# Nanobody substitutions against a phospholipid/glycerol acyltransferase domain-containing protein

The target was a phospholipid/glycerol acyltransferase domain-containing protein from Pseudomonadota.

Target sequence, possibly a single domain: MFRYLVNKFIKLDYVKDLYKEKYDELKQTHNFWAKVLEYLKITYSVNSLENIPDKGPVIIVSNHPFGLLDGLIISSIVSNIRNDYRILINQEITQIDLIKKYLLPIKFSEITEDIKNNIKSKKNAIKFVNDGGLLILFPSGEVATSKFIFDEPKERNWKPLVGSIIKKTDCKIIPVYFKGKNSFLFQAIGFLSDPLRRVLFIRELLNKSKNNFSLKIGKSINSKKFIDWNNSRVADYLKKQVLELN

Starting nanobody, numbered sequentially rather than by an antibody scheme: EVQLVESGGGLVQPGGSLRLSCAASGFRFKIFFISWVRQAPGKGLEWIGRILNPDNINYNPSLKSLVTISRDNSKNTLYLQMNSLRAEDTATYYCAREPELTMRYDGNIDELAYWGQGTTVTVSS

All structures and effects on binding described here came from computation, not experiment.

## CDR3 along the target strand

The first design changed Leu101 to Phe in the nanobody's CDR3. The leucine had rested against target Val46 and Leu49, with its main chain hydrogen-bonded to that of Val46, a strand residue. The substitution was predicted to be highly advantageous, and this design became the parent for the next.

Phe101 kept those contacts and also reached target Tyr44. Beside it, binder Glu100 gained a hydrogen bond to the backbone of target Ser48 and binder Thr102 settled against target Ser45, although binder Arg28 lost its packing against target Glu50. The larger ring probably filled the hydrophobic patch more completely without disturbing the backbone pairing.

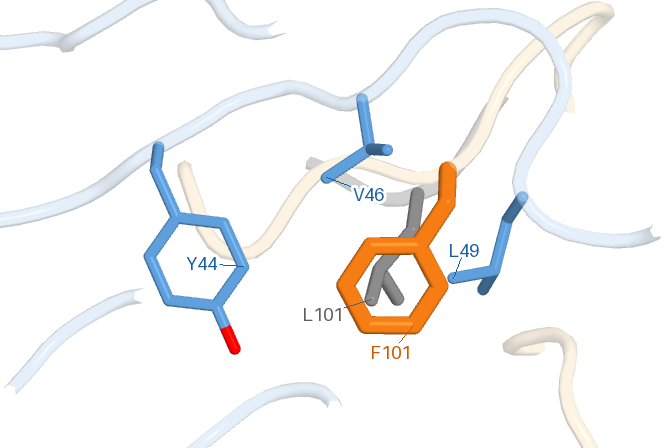
Leu101 to Phe, with the old side chain in gray, the new one in orange, and target Tyr44, Val46 and Leu49 in blue. Here and below, any dashes link polar atoms that lie close in one sampled model; the text follows the consensus of the predictions, so the two can differ.

## The CDR2 and CDR1 loops

In CDR2, the next design changed Asp55 to His. The aspartate had hydrogen-bonded to Thr29 and the backbone of His30 in a target loop, while also lying against His30. Histidine was predicted to be damaging here and was not kept.

His55 still touched target His30 but made no hydrogen bonds to the loop, and nearby binder Asn53 lost its bond to target Asn80. A carboxylate may be better suited than an imidazole ring to accepting hydrogen bonds from this loop.

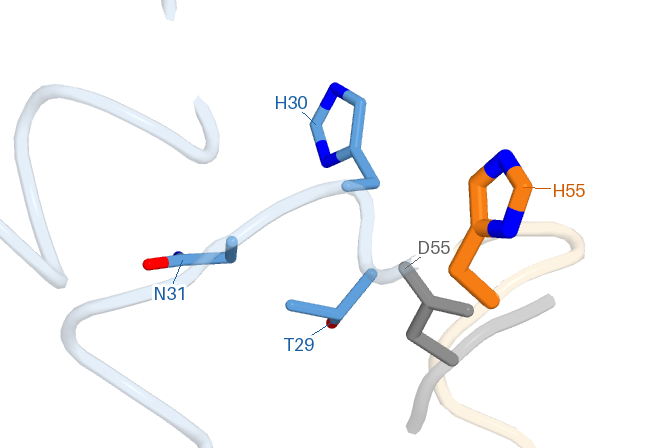
Asp55 to His, shown with target Thr29, His30 and Asn31.

Phe32 to Asn replaced a CDR1 ring that had only grazed target Glu50. The prediction was that this was damaging, so Phe32 stayed.

Asn32 had no lasting contact with the target. Binder Glu100 lost its bond to target Ser48, while binder Arg28 regained its packing against target Glu50. So faint a contact at position 32 hardly explains the result, and the ring may instead have helped support the nanobody's own loops.

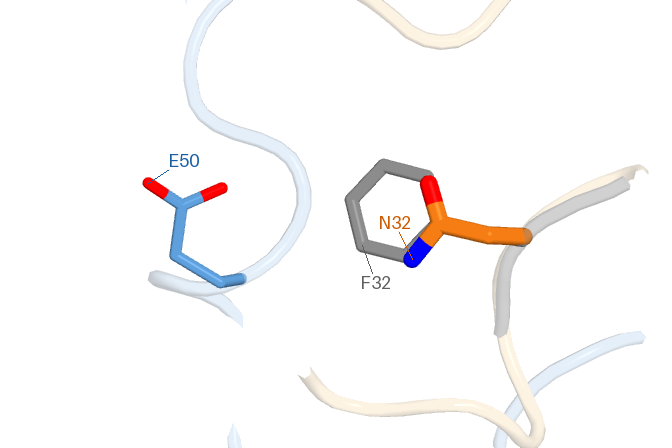
Phe32 to Asn, shown with target Glu50.

Back in CDR2, Leu52 to Phe enlarged a side chain that had leaned on Asn80, in a target helix. This design was set aside, as the substitution was predicted to be severely damaging.

Phe52 still met Asn80, and binder Lys30 picked up a contact with target Asp54. In CDR3, however, Glu100, Phe101 and Thr102 lost their packing against target Asn47, Val46 and Ser45, respectively. The bulkier ring plausibly shifted the nanobody enough to loosen its fit along the strand.

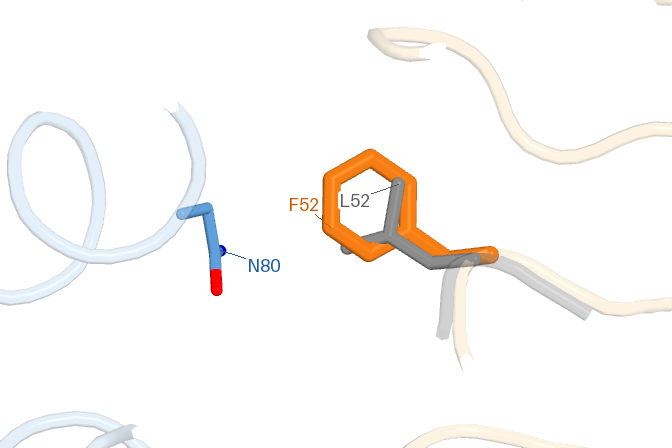
Leu52 to Phe, beside target Asn80.

## CDR3 and position 28 of CDR1

Arg104 to Tyr altered a CDR3 residue that had lain against target Thr43 and Asn212. It was predicted to be damaging, and the parent kept its arginine.

The tyrosine held on to Thr43 but not Asn212, and binder Thr102 no longer packed against target Ser45. A long, flexible, charged side chain may have suited this polar spot better than a rigid ring.

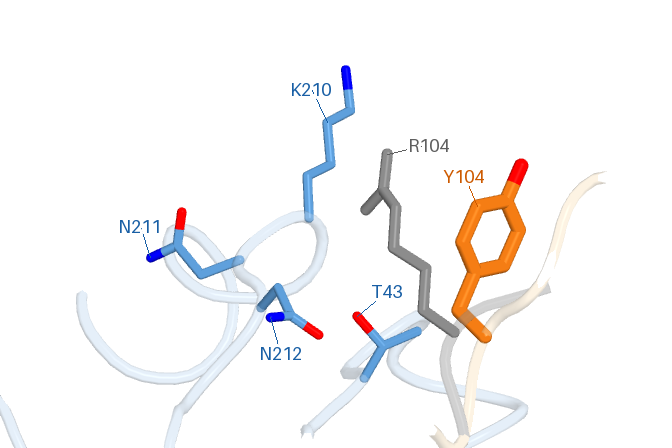
Arg104 to Tyr, with target Thr43, Lys210, Asn211 and Asn212.

The following design changed Arg28 to Val in CDR1. In the parent, the arginine hydrogen-bonded to the backbone of target Glu50 and Ile52 and formed a salt bridge with target Asp54. Valine was predicted to be damaging and was not carried forward.

Val28 merely brushed Glu50. Binder Glu100 also lost its contacts with target Asn47 and Ser48, though binder Lys30 came to rest against Asp54. The likely cost was the guanidinium group, which can donate hydrogen bonds to backbone carbonyls and pair with an acid as no aliphatic side chain can.

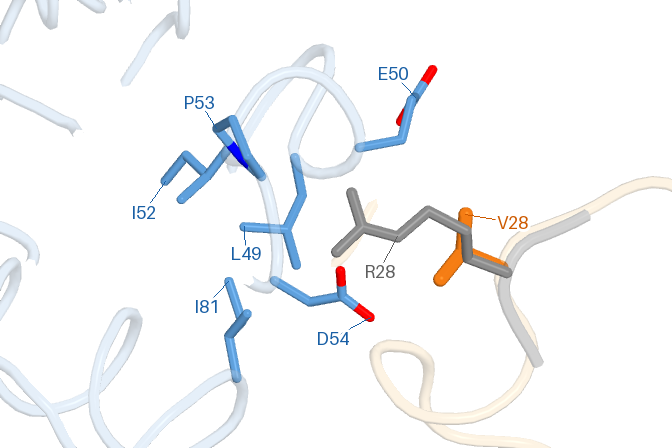
Arg28 to Val, with target residues including Glu50, Ile52 and Asp54.

Phe101 to Tyr added a hydroxyl to the CDR3 ring that sat on target Tyr44, Val46 and Leu49. The predicted effect was strongly damaging, so Phe101 remained.

Tyr101 preserved that packing and the backbone bond to Val46, and even added a hydrogen bond to target Asn80. Only the packing of binder Thr102 against target Ser45 disappeared, so the contacts alone do not explain the size of the effect. Burying a hydroxyl at this hydrophobic site may have cost more in desolvation or strain than the new bond returned. That would fit phenylalanine faring better than both the smaller leucine and the more polar tyrosine.

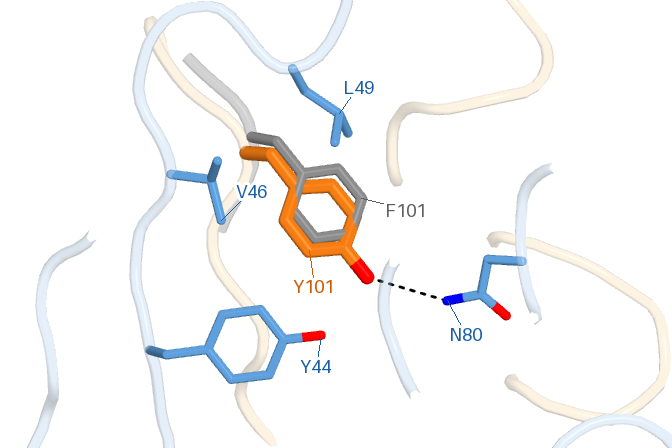
Phe101 to Tyr, among target Tyr44, Val46, Leu49 and Asn80.

Arg28 to Leu returned to the CDR1 residue that engaged target Asp54 and the backbone of Glu50 and Ile52. This substitution was predicted to be severely damaging, and the parent was unchanged.

Leu28 lay against Asp54 without any of the arginine's polar interactions. Binder Ile31 gained a contact with target Ile81, but binder Glu100 lost its bond to target Ser48. Together with the valine result, this suggested that the site favored hydrogen-bond donors and positive charge. Leucine may have paid an extra price for shielding a carboxylate from water.

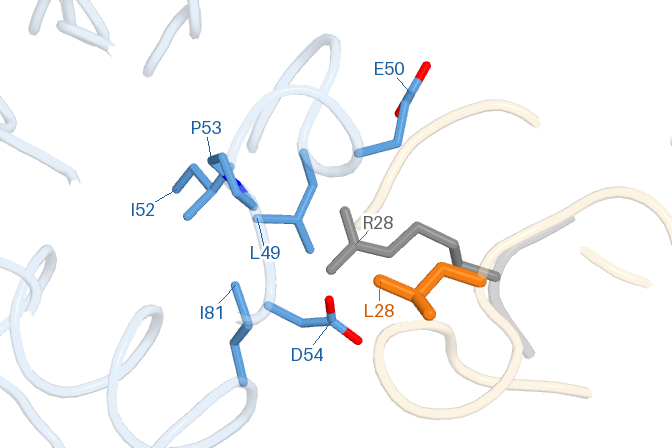
Arg28 to Leu, near target residues including Glu50, Ile52 and Asp54.

## CDR2 against the target helix and loop

Leu52 to Asp put a short acidic side chain where the binder's leucine had contacted target Asn80. Predicted to be highly damaging, it was dropped.

Asp52 made no steady contact with the target. Binder Glu100 let go of target Asn47 and Ser48, and binder Thr102 lost its packing against target Ser45. New contacts from binder Ile31 to target Ile81 and from binder Tyr105 to target Ile42 evidently did not compensate. Since both phenylalanine and aspartate loosened CDR3, a medium-sized nonpolar residue here probably helped seat the wider interface.

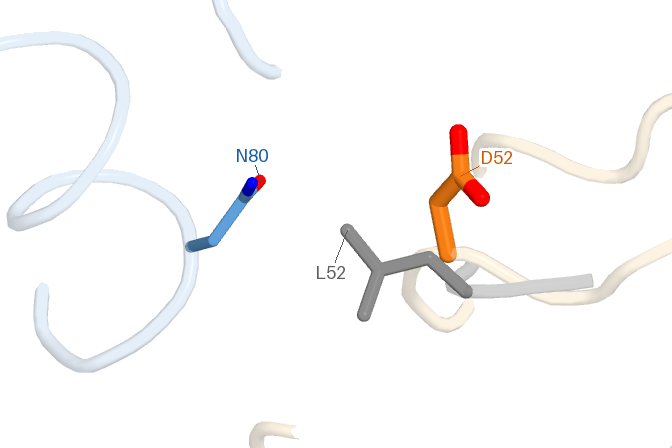
Leu52 to Asp, shown with target Asn80.

Asp55 to Glu lengthened the binder's acid that had hydrogen-bonded to target Thr29 and the backbone of His30. The change was predicted to be advantageous, and Glu55 joined Phe101 in the new parent.

The glutamate packed against Thr29 and His30 and bonded to the backbone of target His30 and Asn31, giving up the hydrogen bond to Thr29. Its extra methylene seemed to place the carboxylate, which histidine had lacked, within better reach of the loop's main chain.

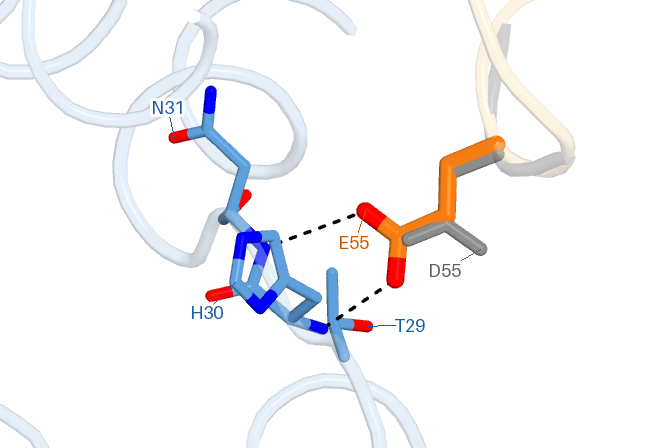
Asp55 to Glu, with target Thr29, His30 and Asn31.

## The flanks of CDR1 and CDR2, and the middle of CDR3

Ile34 to Leu changed a residue at the end of CDR1 that had no stable contact with the target. It was predicted to be tolerated, with essentially no change, and the parent retained Ile34.

Leu34 did not engage the target either. Exchanging similar hydrophobic side chains away from the contact surface probably left the interface as it was.

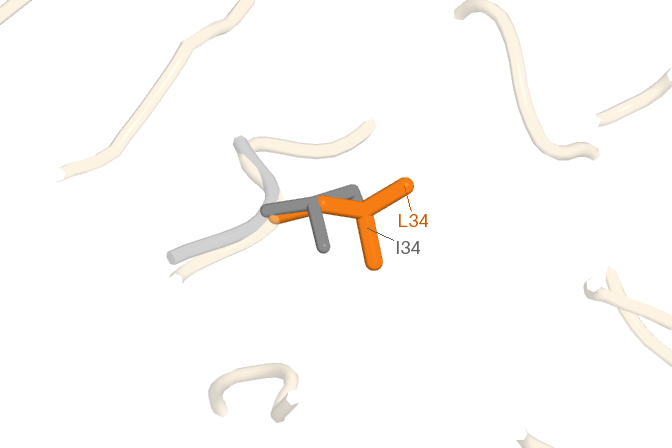
Ile34 to Leu, with no target residue close enough to be drawn.

Arg104 to Tyr was then tried in the Glu55 parent, where the binder's arginine touched only target Asn212. In this background too, the substitution was predicted to be damaging and was not adopted.

Tyr104 lay against target Thr43 instead. Binder Glu100 was relieved of a close approach to the like charge of target Glu50, but lost its bond to target Ser48. Both tyrosine designs gave up Asn212, which suggested that the arginine's reach was useful in these parents.

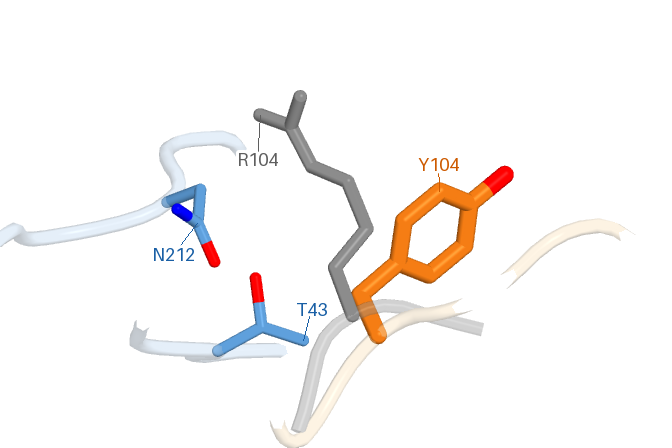
Arg104 to Tyr, shown with target Thr43 and Asn212.

Asn58 to Leu replaced a polar CDR2 residue that had made no persistent contact with the target. Leucine was predicted to be advantageous, and this design became the parent.

Leu58 had no steady target contact either, and the differences appeared in CDR3. Binder Tyr105 now packed against target Glu38 and Lys41 and hydrogen-bonded to the backbone of Ile42. Meanwhile, binder Thr102 lost its contacts with target Ser45, and binder Arg104 left target Asn212. The benefit was presumably indirect, perhaps through how the nanobody's loops packed together, but the contacts do not establish a mechanism.

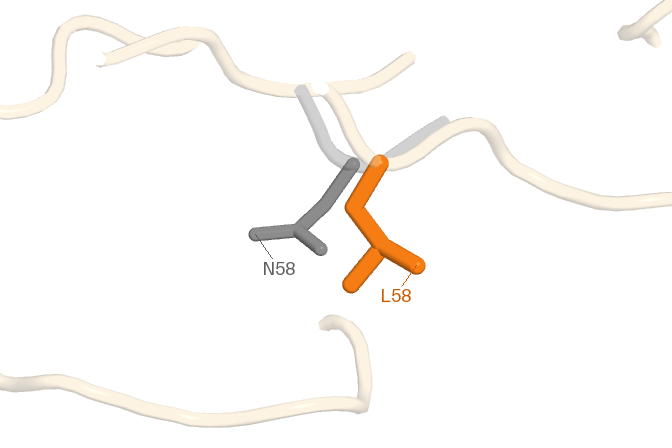
Asn58 to Leu, with no target residue near enough to show.

Met103 to Leu altered a CDR3 residue that had rested on target Tyr44 and paired with its backbone. The substitution was predicted to be tolerated, performing about as well as the parent, which kept Met103.

Leu103 preserved the interactions with Tyr44 and also touched target Leu37. The main-chain bond and a nonpolar side chain seemed to be what mattered, and either residue could supply them.

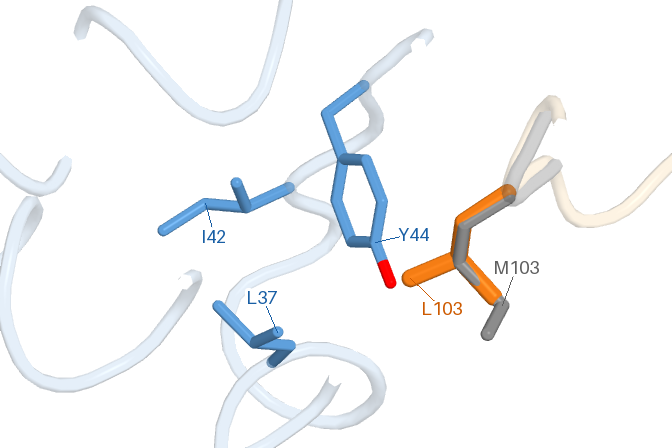
Met103 to Leu, with target Leu37, Ile42 and Tyr44.

## The interface as a whole

The best design combined Leu101 to Phe, Asp55 to Glu and Asn58 to Leu. Together these were predicted to be highly advantageous relative to the start, and the interface was modelled with confidence.

Its sequence was: EVQLVESGGGLVQPGGSLRLSCAASGFRFKIFFISWVRQAPGKGLEWIGRILNPENILYNPSLKSLVTISRDNSKNTLYLQMNSLRAEDTATYYCAREPEFTMRYDGNIDELAYWGQGTTVTVSS

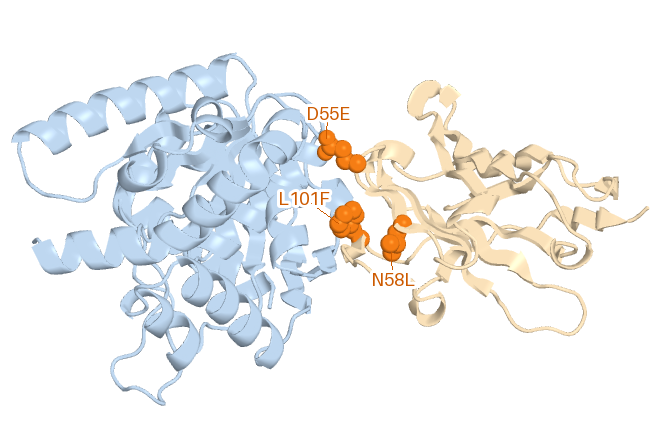
The whole final complex, with the target in pale blue, the nanobody in pale orange and the side chains that differ from the start as orange spheres.

The predictions favored a binder whose CDR3 paired with the target strand, through the backbones of binder residues 101 and 103 and target Val46 and Tyr44. Position 101 did best with phenylalanine, a large ring with no polar group, while position 103 accepted methionine or leucine. In the best design, binder Tyr105 extended this surface across target Glu38, Lys41, Ile42 and Thr43.

Around that core, the preferred binder residues were arginine at 28 to donate hydrogen bonds to the backbone of target Glu50 and Ile52, glutamate at 55 to accept them from the target loop at His30 and Asn31, and leucine at 52, next to the bond from binder Asn53 to target Asn80. Binder Phe32 and Leu58 were also favored despite little or no direct contact.

The predictions argued against aliphatic residues at binder position 28, asparagine at 32, a bulky ring or an acid at 52, histidine at 55, and tyrosine at 101 or, in the parents tested, at 104.